# Fitting an antibody Fv to a helix-turn-helix protein

How does an antibody hold a small surface where charged helices sit beside exposed loop backbone and a patch of hydrophobic side chains? Polar groups that give up water need replacement partners, while the greasy parts need a matching shape. That was the problem posed by this helix-turn-helix domain-containing protein from Pseudomonadota. Every structure and binding outcome here was predicted by computation, and none was measured.

Target: MQSQLLSPKQLADRSGWPVARIRNLIAKQEIRHVRIGGSLFLPENAVDEYLAANMVEPKQKALVLVDSASRV

Starting Fv: VH: EVQLVESGGGLVQPGGSLRLSCAASGFYFSFYPMNWVRQAPGKGLEWVGQIENKASGYTTHYAESVKGRFTISRDDSKNSLYLQMNSLKTEDTAVYYCARGLLEQPYGFAYWGQGTTVTVSS VL: DIVMTQTPLSLSVTPGQPASISCKSSQSLLDSDGNTGLNWVLQKPGQSPQRLIYEVSTRSSGVPDRFSGSGSGTDFTLKISRVEAEDVGVYYCMQTLKLYTFGQGTKLEIK

In silico complex, binder last:
């Protein structure tokens, strides 16, 4: 699937992430991007991909110790 | 490409019910809060409500004008947002837009659908 | 509940001339992080709304620099330095501090 390529500022603008975070992840090579000439671009979904790859799920058992049937 | 496509609009009598859908694509739907915004004919925009993302527990919020009559839900497995409208009034006549919220910053809505029209008349 | 009040409700502008739209909120839009939740939204004829300016003065990507936003607290202004034909539509201010509220809209037309 082809994604629209965005500048770091455009991606920040559309995702609600700070542009500095996006630029840091590019510098660490932790987010999908491409350099075209002297400019950096990212796929429109690059933030989503990063979140999906780095999501740490909470331990649900600890939260369920409060019985669902008693949530009245 | 991020896309939001509303459907389910139509003609309905006062007191009736209607369910709107918004099909989302091009992004990971479960990460984003989702909103409904409406616009009555010849009138301005009115925020209707929001459903928060999975991480925030799917909490819903409503404008006072629709509270108790409208229910927002989502099915992240189908990339779909819903608006169940009950006890419809003529003043609910509007174009209904879905709009994607943002992850952190209070930057409003960068993505809007094209809208679906609801007409409530006798 | 935050009320957003726009003035004027309509404008008729000669192409090339400036335009100015005022938006006032019933309470301060400054949040505890120092952000101000004020956006401008444009709806061109026959189109869906589009975000024009966010956080008072930051233009969305693709928005020409003839659009500028300013203000603080409860008083905000959108300026168009030189109105063009493609600028016709309805301009809304929108608060994002407590959920969302739109102003009444300002219809901009070309003379």
């Amino acid at each position: 699937m082809q994604s629209q390529l965005l500048s770091p500022k455009q991606l920040a603008d559309r995702s609600g992430w700070p542009v500095a975070r996006i630029r840091n992840l590019i510098a660490k090579q932790e987010i999908r991007h491409v350099r075209i000439g002297g400019s950096l671009f990212l796929p429109e979904n690059a933030v989503d991909e990063y979140l999906a790859a780095n999501m740490v799920e909470p331990k649900q058992k600890a939260l369920v110790l409060v019985d669902s049937a008693s949530r009245v | 490409e991020v896309q939001l496509v509303e459907s389910g609009g139509g003609l309905v009598q006062p007191g009736g019910s209607l369910r709107l859908s918004c099909a989302a694509s091009g992004f990971y739907f479960s990460f984003y809060p989702m909103n409904w915004v409406r616009q009555a004919p010849g009138k301005g925009l009115e925020w209707v409500g929001q459903i928060e993302n999975k991480a925030s527990g799917y909490t819903t919020h409503y404008a006072e004008s629709v509270k108790g009559r409208f229910t927002i839900s989502r099915d992240d497995s189908k990339n779909s947002l819903y608006l169940q409208m009950n006890s419809l009034k003529t003043e609910d006549t509007a174009v209904y837009y879905c709009a994607r919220g943002l992850l952190e910053q209070p930057y409003g809505f960068a993505y809007w659908g094209q809208g679906t029209t609801v007409t409530v008349s006798s | 509940d935050i009320v957003m009040t726009q003035t004027p409700l309509s404008l008729s502008v000669t192409p090339g001339q400036p335009a100015s739209i005022s938006c006032k909120s019933s309470q301060s839009l400054l949040d505890s992080d120092g952000n101000t939740g004020l956006n401008w939204v444009l709806q061109k004829p026959g189109q869906s709304p589009q975000r024009l300016i966010y956080e008072v003065s930051t233009r969305s990507s693709g928005v020409p620099d003839r659009f500028s936003g300013s203000g603080s607290g409860t008083d905000f202004t959108l300026k168009i330095s030189r109105v063009e034909a493609e600028d016709v539509g309805v301009y809304y201010c929108m608060q994002t501090l407590k959920l969302y509220t739109f102003g009444q809209g300002t219809k901009l037309e070309i003379k």

H: and L: mark the antibody's heavy and light chains, and residues without a prefix belong to the target. Numbering runs sequentially along each chain. The parent is the best design at the time of each trial.

In the starting model, CDR-H3 lay along target R14 to W17 and reached R21. CDR-H1 covered the helix bearing D48, L51 and A52, and the light chain met Q10 and D13.

## Trial 1: H:R100K/H:L102F

With H:R100K/H:L102F, the modelled interaction got weaker, and the parent stayed. H:R100 had hydrogen-bonded to the R14 backbone, while H:L102 rested against S15 and G16. The variant could not be placed reliably. Lysine has less reach than arginine, and phenylalanine may have crowded the loop, but either mutation could have been responsible.

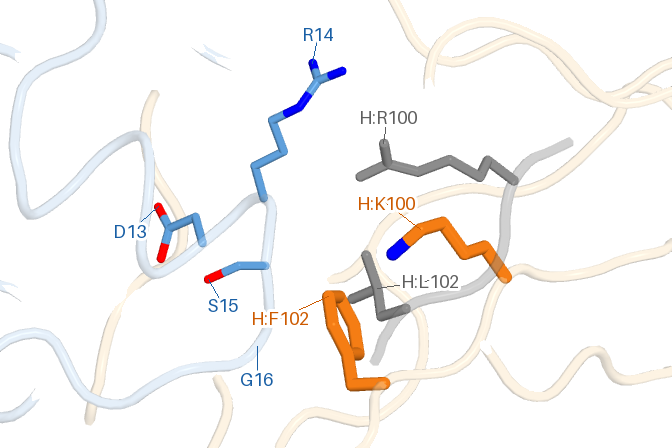
H:R100K/H:L102F beside target D13 to G16, with old side chains gray, new ones orange and target residues blue. Dashes in these pictures mark polar contacts in a single prediction; some don't hold up in repeat predictions, and the text doesn't count them.

## Trial 2: H:L103Q

H:L103Q was predicted to be deleterious and was dropped. The leucine had nestled against S15, W17 and L51 while its backbone hydrogen-bonded to that of S15. No dependable pose emerged for glutamine. It has the same backbone groups, so the likelier problem was a polar amide facing hydrophobic W17 and L51.

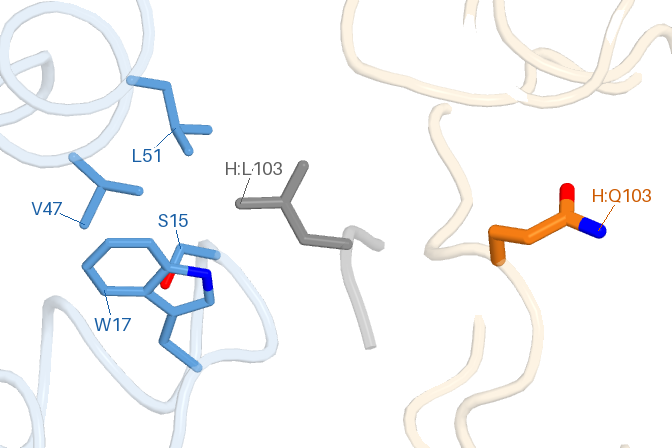
H:L103Q laid onto the parent's pose, with target S15, W17, V47 and L51.

## Trial 3: H:Y28H/H:L103N

The pair H:Y28H/H:L103N was predicted to be damaging and was not kept. H:Y28 had lain against D48 and A52, with a backbone hydrogen bond to D48, and H:L103 had bridged W17 and L51. The new arrangement was uncertain. Another amide at H:103 plausibly repeated the glutamine problem, although histidine may have contributed.

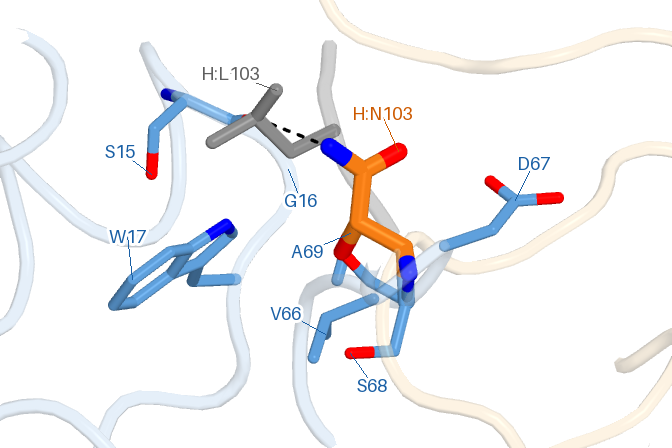
H:L103N with target S15 to W17 and V66 to A69.

## Trial 4: H:Y32N/H:L102S

H:Y32N/H:L102S weakened the modelled interaction, leaving the starting design as parent. H:Y32 had both leaned on D48 and hydrogen-bonded to it, and H:L102 had covered S15 and G16. Asparagine may have fallen short of D48, and serine offers little nonpolar surface. Without a trustworthy pose, both explanations remained inferences.

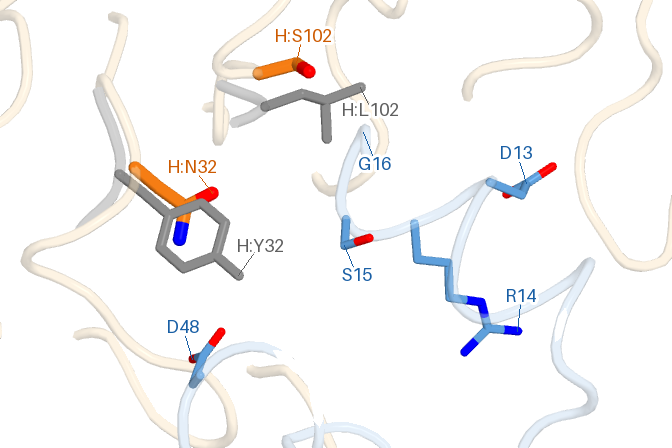
H:Y32N/H:L102S overlaid on the parent's pose, near target D13 to G16 and D48.

## Trial 5: H:F31Y/H:Q105R

H:F31Y/H:Q105R was predicted to be beneficial and became the parent. H:Y31 kept the phenylalanine's contacts with D48, L51 and A52 and also reached M55. H:R105 did what glutamine had done, lying against G16 with a hydrogen bond between their backbones. The added hydroxyl may have extended coverage of the helix, but arginine could also have helped, and the trial did not separate them.

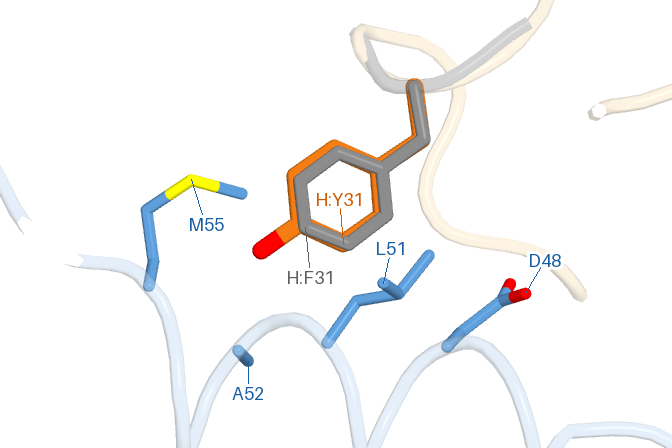
H:F31Y beside target D48, L51, A52 and M55.

## Trial 6: H:L102Y

On its own, H:L102Y made the modelled interaction weaker, so leucine stayed. Its contacts with S15 and G16 gave way to an unresolved binding mode. Glycine has no side chain, so a neighbor sits directly against the target backbone, and a long, rigid ring probably fitted that space poorly.

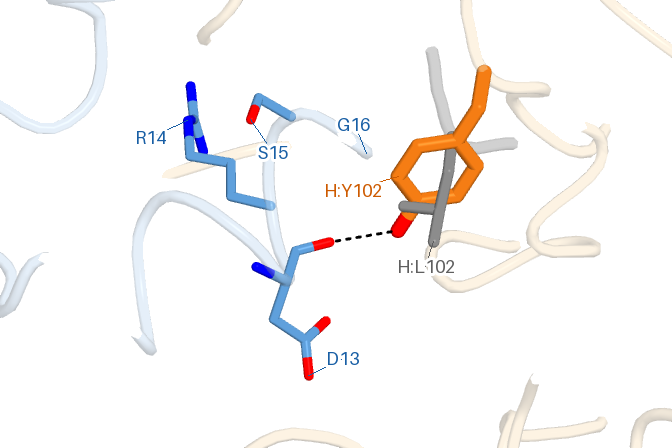
H:L102Y near target D13, R14, S15 and G16.

## Trial 7: H:L102R

H:L102R was predicted to be severely damaging and was discarded. Where leucine had fitted against S15 and G16, arginine yielded no credible pose. Its length and the cost of burying a charge, particularly near R14, were plausible causes. Together with tyrosine, it suggested a preference for a moderately sized aliphatic group.

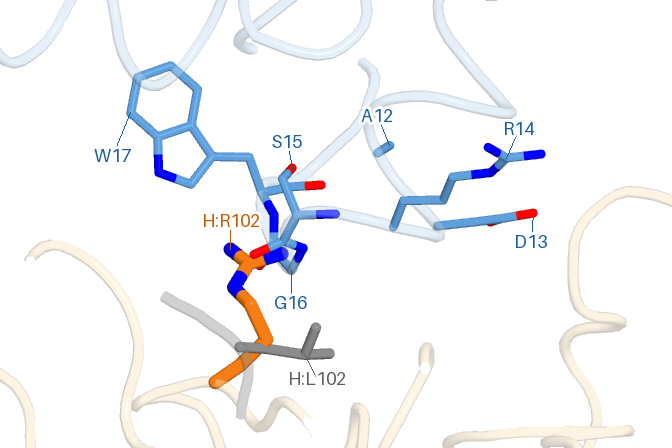
H:L102R superimposed on the parent's pose, alongside target A12 to W17.

## Trial 8: L:S60V

The modelled interaction got stronger with L:S60V, which was carried forward. Serine had only grazed D13, and valine brushed both K9 and D13. Elsewhere, H:Y111 gained a hydrogen bond to R14, while H:R105 lost its backbone bond and packing with G16. Extra nonpolar surface or a small shift in seating may have helped, but these mixed changes did not clearly explain the gain.

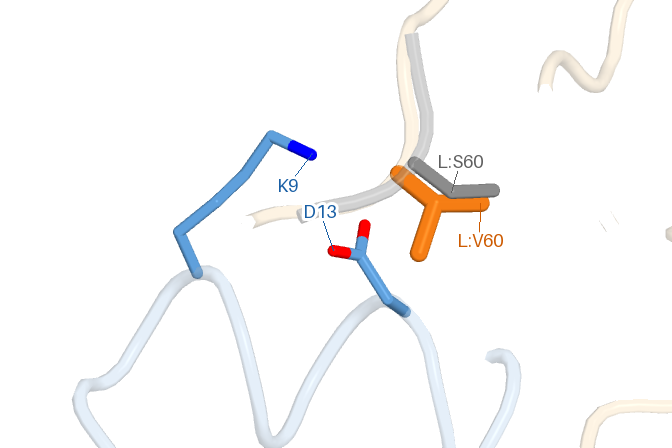
L:S60V next to target K9 and D13.

## Trial 9: H:Y28I/L:V60I

H:Y28I/L:V60I was predicted to be advantageous, and both mutations entered the parent. H:I28 gave up the tyrosine's contact with A52 but kept its packing and backbone hydrogen bond with D48. L:I60 settled against D13, which valine had only skimmed, and H:L103 regained contact with S15. The extra carbon at L:60 plausibly closed a gap, though its effect was not isolated.

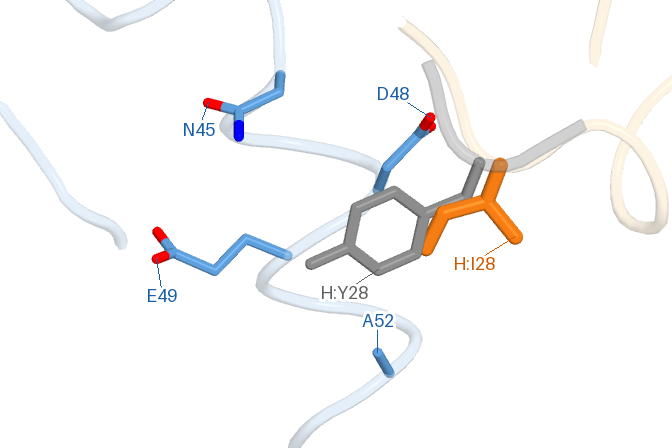
H:Y28I beside target N45, D48, E49 and A52.

## Trial 10: H:E104V

H:E104V made the modelled interaction much weaker and was rejected. Glutamate had formed a salt bridge with R21 and rested against W17, whereas valine made only glancing contact with S15, G16 and W17. A short, neutral side chain cannot pair with arginine, so losing the salt bridge probably accounted for much of the cost.

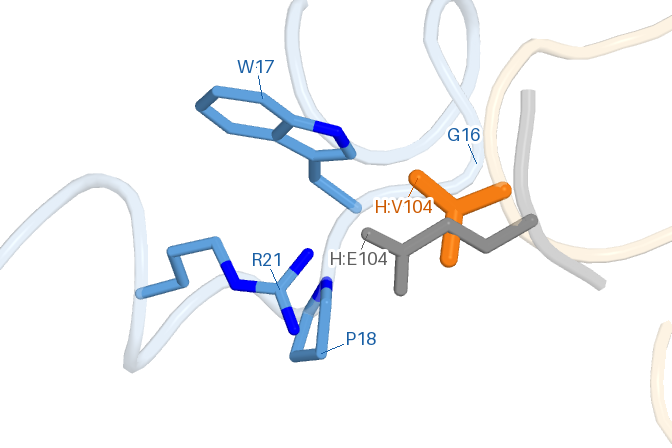
H:E104V with target G16, W17, P18 and R21.

## Trial 11: H:I28G/H:L102Y

Combining H:I28G/H:L102Y was predicted to be strongly deleterious, and the parent was retained. H:I28 had engaged D48, and H:L102 had met S15 and G16, but the variant's placement was unreliable. Tyrosine had already been unfavorable alone in an earlier parent. Glycine may have compounded that by removing a side chain and loosening CDR-H1.

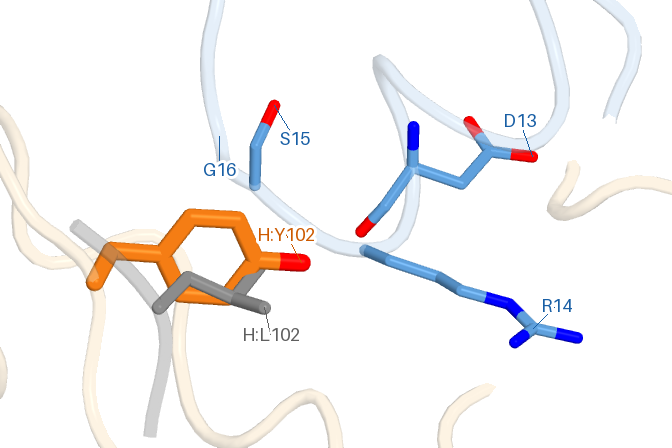
H:L102Y alongside target D13 to G16.

## Trial 12: L:T58D

L:T58D was predicted to be neutral and was not adopted. Threonine had made marginal contact with K9, and aspartate found no consistent partner despite that nearby positive charge. H:R105 recovered its backbone bond to G16, while L:Y54 stopped resting against D13. Position L:58 was probably too peripheral for a charge pair to compete with water.

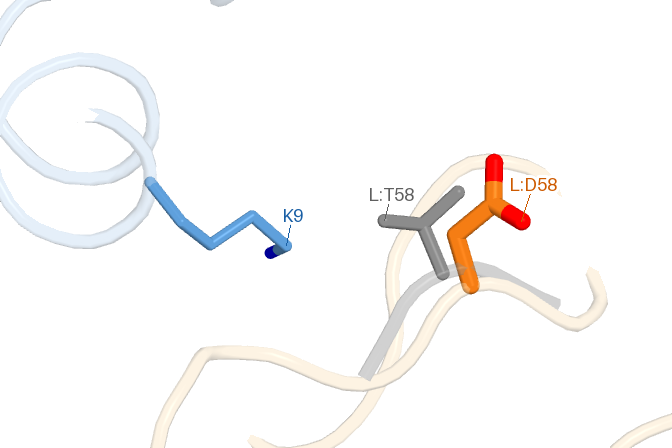
L:T58D near target K9.

## Trial 13: H:F27Y/H:Y31L

H:F27Y/H:Y31L was predicted to be tolerated, coming out about level with the parent, which stayed. Either ring at H:27 only brushed D48. H:L31 preserved contact with D48 and L51 but lacked the hydrogen bond that tyrosine by then made to the A52 backbone. Covering the helix seemed to matter more than that bond, unless the two mutations offset each other.

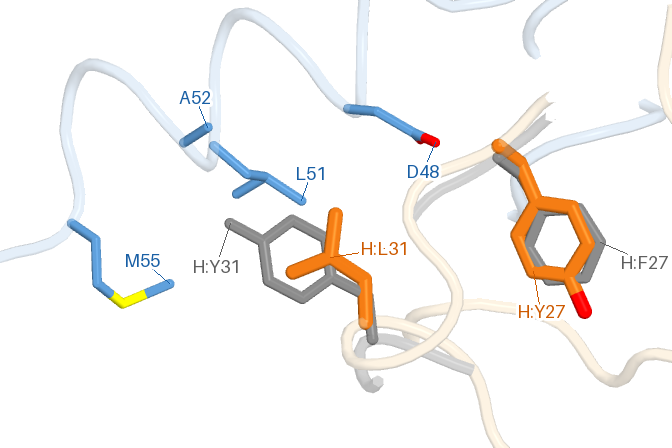
H:F27Y/H:Y31L beside target D48, L51, A52 and M55.

## Trial 14: H:L103V/L:Y54F

With H:L103V/L:Y54F, the modelled interaction got far weaker, and neither mutation was kept. H:L103 had contacted S15, W17 and L51 and bonded to the S15 backbone, while L:Y54 had lain against D13 and hydrogen-bonded to it. No convincing pose remained. Valine shortens the hydrophobic reach and phenylalanine removes the hydroxyl, so either loss, or both, could have mattered.

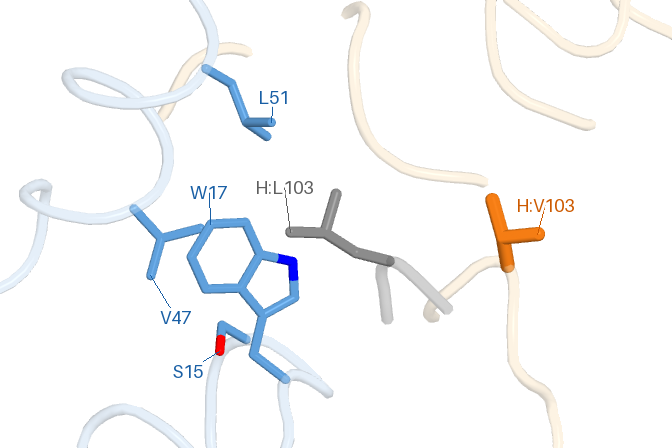
H:L103V laid onto the parent's pose, among target S15, W17, V47 and L51.

## Trial 15: H:Y107I

H:Y107I strengthened the modelled interaction and joined the parent. Tyrosine had scarcely reached G16, whereas isoleucine sat against D13. Nearby, H:R105 gained hydrogen bonds to the backbones of A12 and G16 and restored its main-chain bond with G16. In exchange, H:L103 lost its packing with S15, and H:E104 with W17. The smaller side chain may have let the arginine settle closer to the target loop.

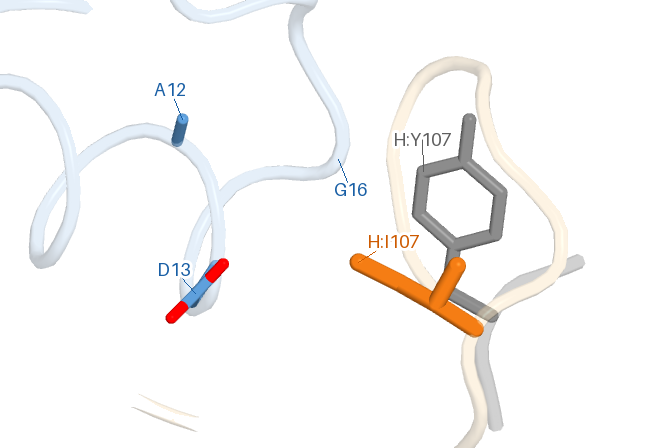
H:Y107I with target A12, D13 and G16.

## Trial 16: H:I28V/H:R105Q

H:I28V/H:R105Q was predicted to be highly damaging and was set aside. H:V28 reproduced the isoleucine's contacts with D48. H:Q105 kept the main-chain bond and packing with G16, but lost the arginine's contact with P18 and its side-chain hydrogen bonds to the backbones of A12, G16 and W17. Meanwhile, H:E104 returned to W17, and L:Y54 switched its hydrogen bond from D13 to K9.

A guanidinium group can donate to several carbonyls at once, making its removal the likelier cause, although valine was never tested alone.

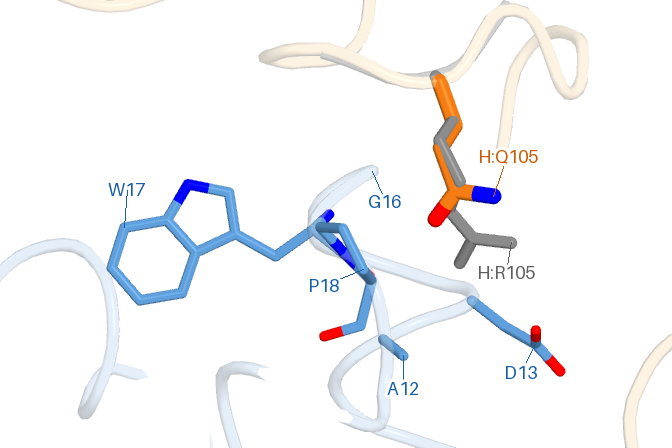
H:R105Q beside target A12, D13, G16, W17 and P18.

## The resulting design

The best design overall came from trial 15. It carried H:Y28I/H:F31Y/H:Q105R/H:Y107I/L:S60I, and its modelled interaction was far stronger than that of the starting Fv.

Final Fv: VH: EVQLVESGGGLVQPGGSLRLSCAASGFIFSYYPMNWVRQAPGKGLEWVGQIENKASGYTTHYAESVKGRFTISRDDSKNSLYLQMNSLKTEDTAVYYCARGLLERPIGFAYWGQGTTVTVSS VL: DIVMTQTPLSLSVTPGQPASISCKSSQSLLDSDGNTGLNWVLQKPGQSPQRLIYEVSTRISGVPDRFSGSGSGTDFTLKISRVEAEDVGVYYCMQTLKLYTFGQGTKLEIK

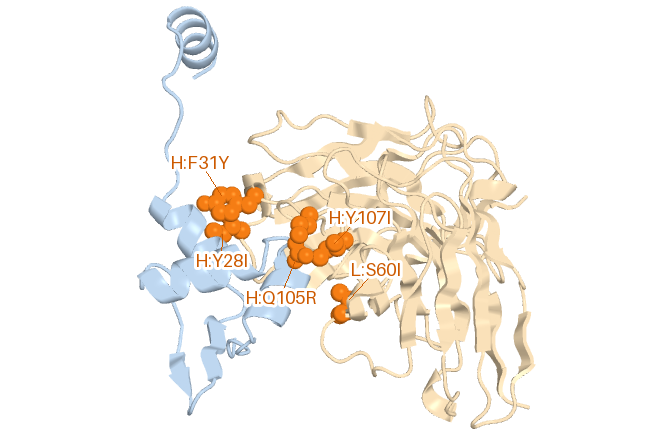
The whole final complex, with the target pale blue, the binder pale orange and side chains that differ from the start as orange spheres.

## What this target wants from a binder

The predictions favored a CDR-H3 that satisfied the target's exposed backbone from A12 to W17. Arginines at H:100 and H:105 supplied hydrogen bonds, leucines at H:102 and H:103 covered the S15 to W17 stretch, and glutamate at H:104 paired with R21. The leucines and glutamate were supported by single mutations, the arginines only by paired ones.

Around D13, the models favored aliphatic side chains at H:107 and L:60, alongside hydrogen bonds from L:R51, L:Y54 and L:S61. On the other side, H:I28, H:Y31 and H:Y32 gathered around D48, and H:Y111 linked R14 and E44. Positions H:27, H:31 and L:58 appeared to allow some variation.

The predictions argued against aromatic or positively charged residues at H:102, polar amides at H:103, and trading the H:104 carboxylate for a small hydrophobe. More tentatively, they favored keeping the full leucine at H:103, a side chain at H:28, and the tyrosines at H:32 and L:54.